Mutational analysis of an antibody Fv modelled against a Sinorhizobium DUF982 protein

Target, a DUF982 domain-containing protein from an unclassified Sinorhizobium (possibly a single domain): MEDRKPFDPLTFETGRKPGEWRDIGNTADVALWLMQEWRGDPDGEAYQTALKVCLWVLDGQLPADDAREAFKAALKEAGLFFRE

Starting Fv, heavy and light variable domains: VH: EVQLQQSGPELVQPGASVKISCKTSGYDITSSFMHWVKQSHGKSLEWIGGILPLVNFISYKQSFKDKATLTVDKSSSTAYMELNSLTSEDSAVYYCATVRRGYWGQGTLVTVSA VL: DILLTQSPAILSVSPGERVSFSCRASQSFTYRFHWFQQRINGSPRLLIEYISNLVSGIPSRFSGSGSGTDFTLTINSVESEDIADYYCQQNDVFLMTFGSGTKLEIK

Computed backbone of the complex, before any changes:
């Protein structure tokens, strides 16, 4: 559990299907989503930042809340909503 | 406590492949980056790439993308690097390392001879 | 890519002298900058992490400093056991870079 770097959960639009939402509460899951399921622009500045921040958090270099904030920024860039 | 034990030296012919192992103990191999580093005889260190198994992330230095393949076998706690299409330029000592924690394997000498 | 240029390639000093190793980065980056020692026939050993933080078990004669693109490793009073190669290193999740190295010799 600690290896996954948990944070206070949020719910977000996936962008895969209309009306599809998912809960997310840890950095490892955000990283996997960004690498495997992301529907936004892969060249987006906030997307690239979120991926790098997640990997730094997983390597113990940043606190988990930084990944949470970076993911929110990537969602905003992609025009996807979230609820905290 | 933490140990990285690498496979023994390899003497190989040009064009062959070699697979170097790095068996870990004393920590969870999935929770940190495992890096691979090349050191040519008497020269500086060159990063090859790194793997973070927890999220299936692999990154290579551009010059090694077609040369090296990094994998991890979680069940045996062993990381691997395969080098293909060997030439004399690949002759070197190769290290596995958890660079941030400061643990390095003992090195594996690869010698490519004609 | 960030290039780390170490100078000089060889430092030759007398026992007890203060010595400084220089490392210059091709572009400014954050605090993920480290120093390693490699004795002959040995694996690299982490000395200083995050520019200036002395690693547990490393003698206090070692120190690190710098910011921006210029970084320095210092040994206050060189001892014979310090004969080694010294490398700077920056850490990024997409690319890790080592400097070219500086060899320390004792006269």
């Amino acid at each position: 559990m600690e290896d996954r770097k948990p944070f206070d959960p949020l719910t977000f639009e996936t962008g895969r299907k209309p009306g599809e939402w998912r809960d997310i509460g840890n950095t490892a899951d955000v990283a996997l989503w960004l690498m495997q399921e992301w529907r936004g622009d892969p060249d987006g500045e906030a997307y690239q930042t979120a991926l790098k921040v997640c990997l730094w958090v997983l390597d113990g270099q940043l606190p988990a809340d930084d990944a949470r904030e970076a993911f929110k920024a990537a969602l905003k860039e992609a025009g996807l909503f979230f609820r905290e | 406590e933490v140990q990285l034990q690498q496979s023994g030296p390899e003497l190989v012919q040009p064009g062959a492949s070699v697979k170097i192992s790095c068996k870990t103990s004393g920590y969870d191999i999935t929770s940190s980056f495992m890096h691979w580093v090349k050191q040519s005889h008497g020269k500086s260190l060159e990063w090859i790439g790194g793997i973070l198994p927890l999220v299936n992330f692999i990154s290579y230095k551009q010059s090694f993308k077609d040369k090296a393949t990094l994998t991890v076998d979680k069940s045996s706690s062993t990381a691997y690097m395969e080098l293909n299409s060997l030439t004399s330029e690949d002759s070197a000592v190769y290290y596995c390392a958890t660079v941030r924690r400061g643990y390095w394997g003992q090195g594996t000498l690869v010698t490519v001879s004609a | 890519d960030i290039l780390l240029t170490q100078s000089p390639a060889i430092l030759s000093v007398s026992p007890g002298e203060r010595v400084s190793f220089s490392c210059r980065a091709s572009q400014s980056f954050t605090y993920r900058f480290h120093w390693f020692q490699q004795r002959i026939n040995g694996s690299p050993r982490l000395l200083i992490e995050y520019i200036s933080n002395l690693v547990s078990g490393i003698p206090s004669r070692f120190s690190g400093s710098g910011s921006g693109t210029d970084f320095t490793l210092t040994i206050n009073s060189v001892e014979s056991e310090d004969i080694a190669d010294y490398y700077c290193q920056q850490n990024d999740v997409f690319l890790m870079t080592f400097g070219s190295g500086t060899k320390l010799e004792i006269k």

The site was largely helical, comprising target D3, R4, A28, A31, L32, M35, Q48, L51, K52, L55, W56, L58 and D59, together with loop residues Q61 and L62. Nothing was tested at the bench, so all structures and effects on binding are computed predictions. Residues are numbered sequentially along each chain, without an antibody numbering scheme. Each variant was built on and compared with the template, the best design up to that point.

1. Heavy-chain P53A with light-chain I51T was predicted to be beneficial and became the template. Neither position, in CDR-H2 and CDR-L2 respectively, touched the target consistently before or after. Elsewhere, the backbone of heavy-chain F33 gained a hydrogen bond to target D59, and heavy-chain V55 lost contact with target A31. The benefit was presumably indirect and could not be assigned to either mutation.

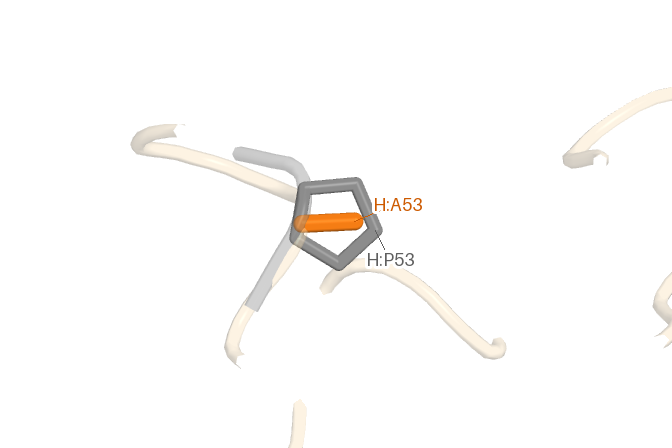
Heavy-chain P53A, with the old side chain in gray and the new in orange; target residues, blue in the close-ups, are too distant to appear here. Dashes in these pictures mark polar contacts in a single prediction; some don't hold up in repeat predictions, and the text doesn't count them.

2. Heavy-chain F33Y was predicted to be strongly deleterious. In CDR-H1, the phenylalanine had packed against target L55 and D59, whereas tyrosine yielded no reliable model of the complex. The added hydroxyl may have lacked room or a polar partner.

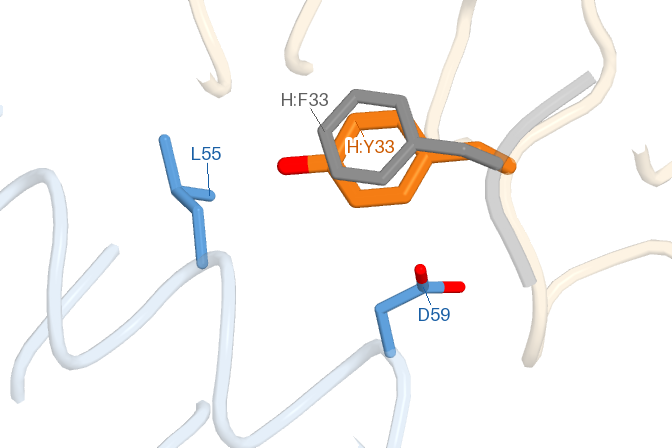
Heavy-chain F33Y with target L55 and D59.

3. Light-chain D92F/V93W was far inferior by the score. In CDR-L3, D92 had formed a salt bridge with target K52, and V93 had rested on target K52, L55 and W56. With both replaced by aromatics, the Fv could not be placed with confidence. Lost charge pairing, excess bulk or both could have been responsible.

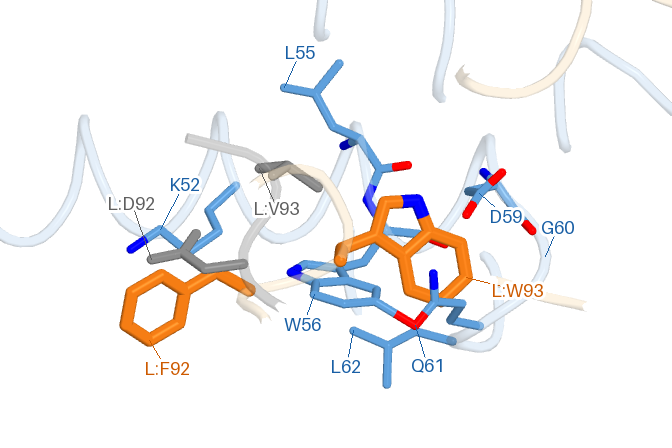
Light-chain D92F/V93W overlaid on the template pose, with target K52, L55, W56 and D59 to L62.

4. Heavy-chain F33P with light-chain V93P was predicted to be severely deleterious, and the binding mode became uncertain. Both original residues had lain against the helix bearing target L55. Proline restricts the backbone and has no amide hydrogen, so it may have distorted either loop or removed the bond from heavy-chain F33 to target D59.

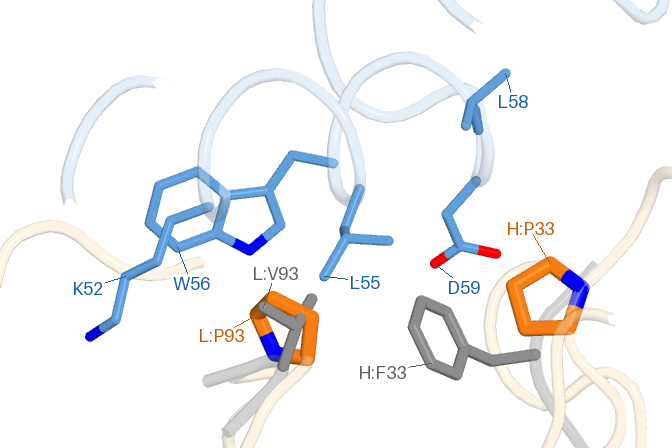
Heavy-chain F33P and light-chain V93P with target K52, L55, W56, L58 and D59.

5. Heavy-chain L52V scored far below the template. This CDR-H2 leucine had packed against target L58, and no dependable pose emerged with valine. Since both side chains are hydrophobic, the result suggested that the reach or shape of leucine mattered, valine being shorter and branched closer to the backbone.

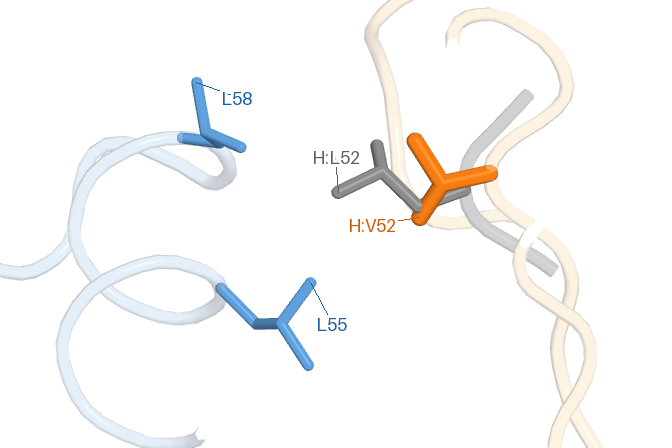
Heavy-chain L52V overlaid on the template pose, with target L55 and L58.

6. Light-chain D92T/F94H was predicted to be strongly deleterious. It removed the carboxylate paired with target K52 and put a smaller, more polar ring where phenylalanine had covered target L51 and K52. Either change might explain why the complex was no longer modelled convincingly.

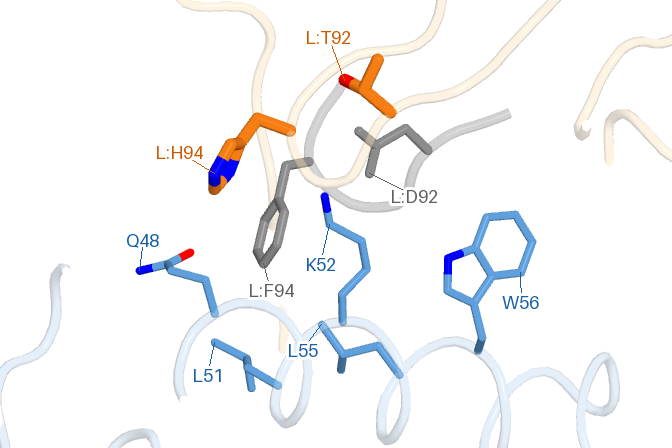
Light-chain D92T/F94H overlaid on the template pose, with target Q48, L51, K52, L55 and W56.

7. Light-chain D92E was far inferior by the score. Glutamate kept the negative charge while adding one methylene, yet no trustworthy pose remained. Charge alone therefore appeared insufficient: the salt bridge to target K52, or the loop presenting it, probably depended on the geometry of aspartate.

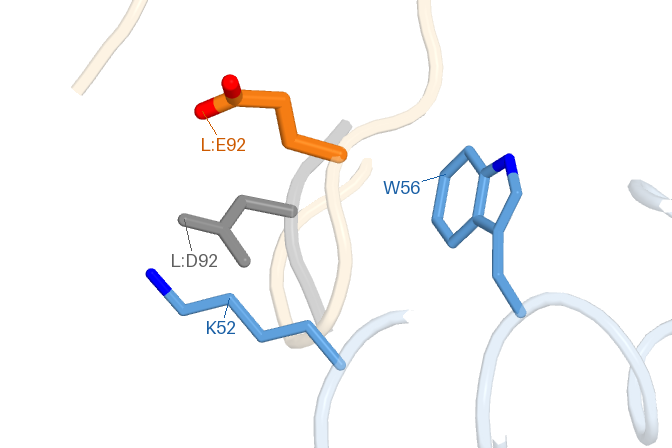
Light-chain D92E with target K52 and W56.

8. For heavy-chain F33L/F57I, the predicted effect was severely deleterious. The two rings had flanked target L55, with heavy-chain F33 also meeting target D59 and heavy-chain F57, in CDR-H2, meeting target M35. The smaller aliphatic pair left the orientation of the Fv unresolved, perhaps because it covered too little of this surface.

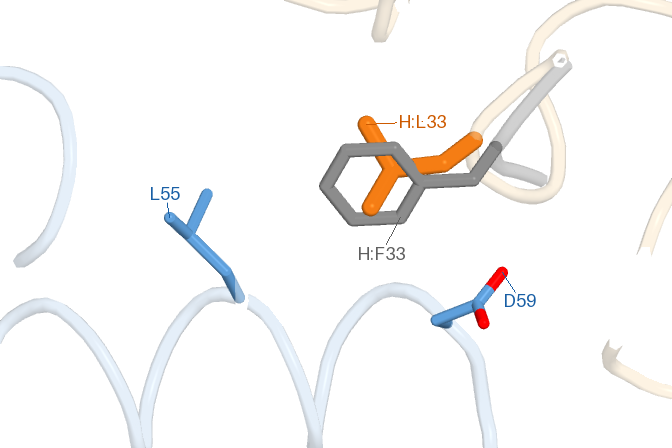
Heavy-chain F33L overlaid on the template pose, with target L55 and D59.

9. Light-chain Y50N/N91S was predicted to be neutral and was not retained. Position 50, in CDR-L2, lost a marginal contact with target Q61, while position 91, in CDR-L3, went from packing against target W56 to grazing it. Heavy-chain R100 gained a hydrogen bond to the backbone of target D59, which may have offset these losses.

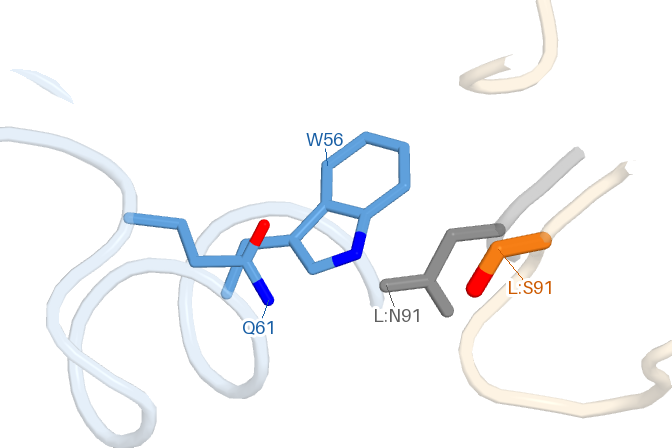
Light-chain N91S with target W56 and Q61.

10. Light-chain R32E/N91R was inferior by the score. In CDR-L1, R32 had only brushed target Q61 and L62, whereas glutamate packed against target W56. The new arginine at 91 kept the contact with target W56 and added a salt bridge to target D59, but heavy-chain F33 lost its packing on target L55. That hydrophobic contact may have been worth more than the new ion pair.

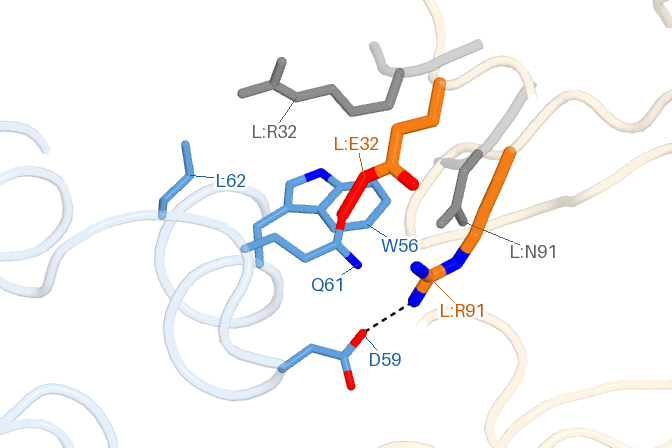
Light-chain R32E/N91R with target W56, D59, Q61 and L62.

11. Light-chain D92N/F94M was predicted to be strongly deleterious, with no credible pose. Asparagine resembles aspartate in shape but cannot form a salt bridge with target K52, and methionine replaced the flat ring on target L51 and K52 with a flexible chain. Their separate effects were not resolved.

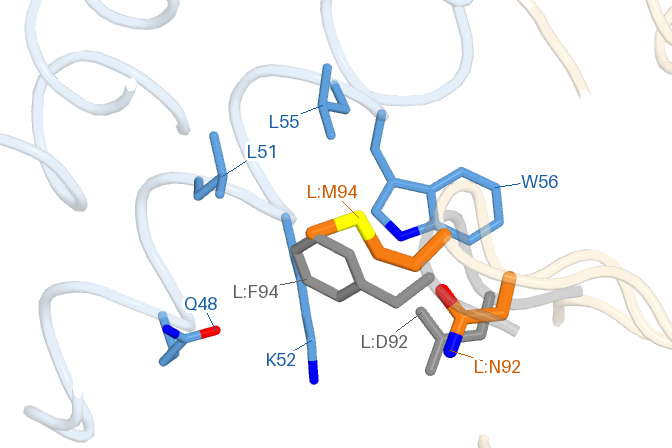
Light-chain D92N/F94M with target Q48, L51, K52, L55 and W56.

12. Heavy-chain D28N was superior by the score and became the template. The CDR-H1 aspartate had sat close to the like charge of target D3, whereas asparagine formed a hydrogen bond with it. A neutral amide of similar size thus appeared to turn a repulsion into an attraction.

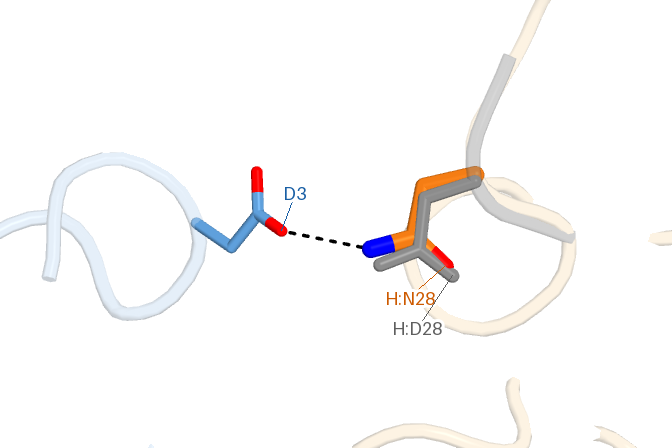
Heavy-chain D28N with target D3.

13. Heavy-chain S31G/R100P was predicted to be deleterious. In CDR-H1, S31 had packed against and hydrogen-bonded to target D3, while glycine merely grazed target L58. In CDR-H3, proline kept the contact with target Q61 but lost the arginine's packing on target D59 and its bond to that residue's backbone. Losses at either position could have accounted for the decline.

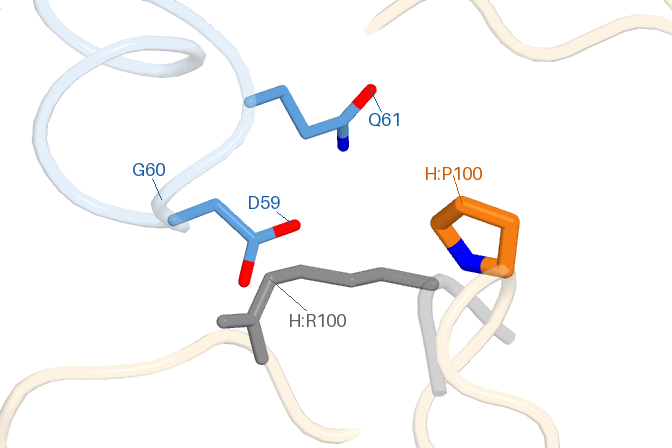
Heavy-chain R100P with target D59, G60 and Q61.

14. Heavy-chain F33L/R100K was inferior by the score. Leucine preserved the packing and backbone hydrogen bond to target D59 but no longer reached target L55. Lysine lay against target G60, giving up the arginine's contacts with target D59 and Q61. Heavy-chain V55 regained target A31, and heavy-chain S31 lost its bond to target D3. The survival of a pose with F33L suggested that F57I had contributed to the larger loss in variant 8, although the templates differed.

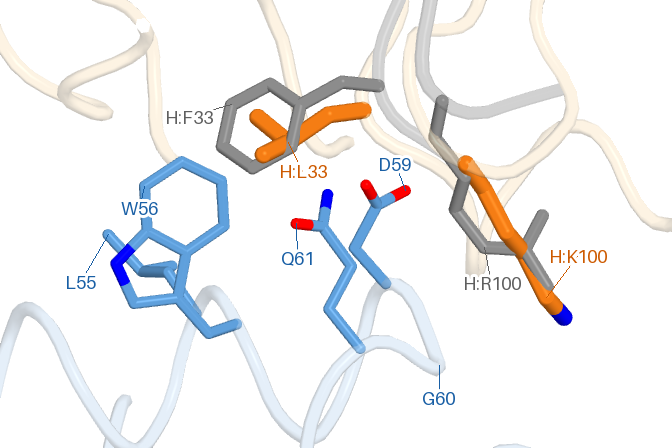
Heavy-chain F33L/R100K with target L55, W56, D59, G60 and Q61.

15. Light-chain F29V/N91D was predicted to be beneficial and was adopted. Position 29, in CDR-L1, had no consistent target contact with either side chain. At 91, asparagine had by now only skimmed target W56, and aspartate lightly touched both target W56 and Q61. Heavy-chain S31 lost its hydrogen bond to target D3. These contacts did not explain the gain.

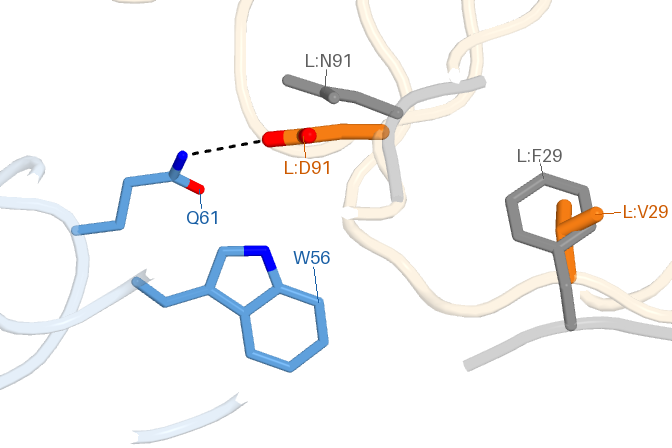
Light-chain F29V/N91D with target W56 and Q61.

Variant 15 was the best design overall, carrying heavy-chain D28N/P53A and light-chain F29V/I51T/N91D. It was far superior to the starting Fv by the score, and its interface was modelled with confidence.

Final Fv: VH: EVQLQQSGPELVQPGASVKISCKTSGYNITSSFMHWVKQSHGKSLEWIGGILALVNFISYKQSFKDKATLTVDKSSSTAYMELNSLTSEDSAVYYCATVRRGYWGQGTLVTVSA VL: DILLTQSPAILSVSPGERVSFSCRASQSVTYRFHWFQQRINGSPRLLIEYTSNLVSGIPSRFSGSGSGTDFTLTINSVESEDIADYYCQQDDVFLMTFGSGTKLEIK

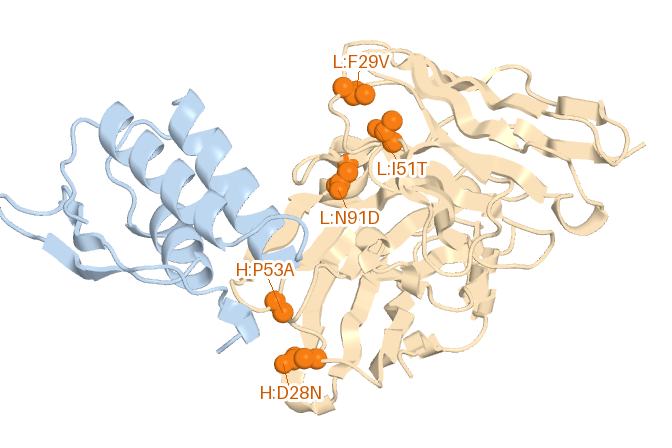
The final complex, with the target in pale blue, the Fv in pale orange and side chains differing from the start as orange spheres.

Taken together, the predictions favored closely fitted hydrophobic side chains along the target helix spanning L51 to D59. These were phenylalanine at heavy-chain 33 against target L55 and D59, leucine at heavy-chain 52 against target L58, and, on evidence from paired mutations only, heavy-chain F57 and light-chain V93 and F94. Heavy-chain V55 covered target A28, L32, M35 and L58 but was never varied.

Among polar contacts, the predictions favored aspartate at light-chain 92 opposite target K52 and neutral asparagine at heavy-chain 28 opposite target D3. Heavy-chain S31 and R100 appeared worth keeping beside target D3 and Q61, respectively, and light-chain R32 and Y50 both hydrogen-bonded to target Q61 in the final model. The changes to avoid were a like charge beside target D3, loss of packing on target L55, and even conservative substitutions at the closely fitted positions, such as heavy-chain F33Y or L52V and light-chain D92E.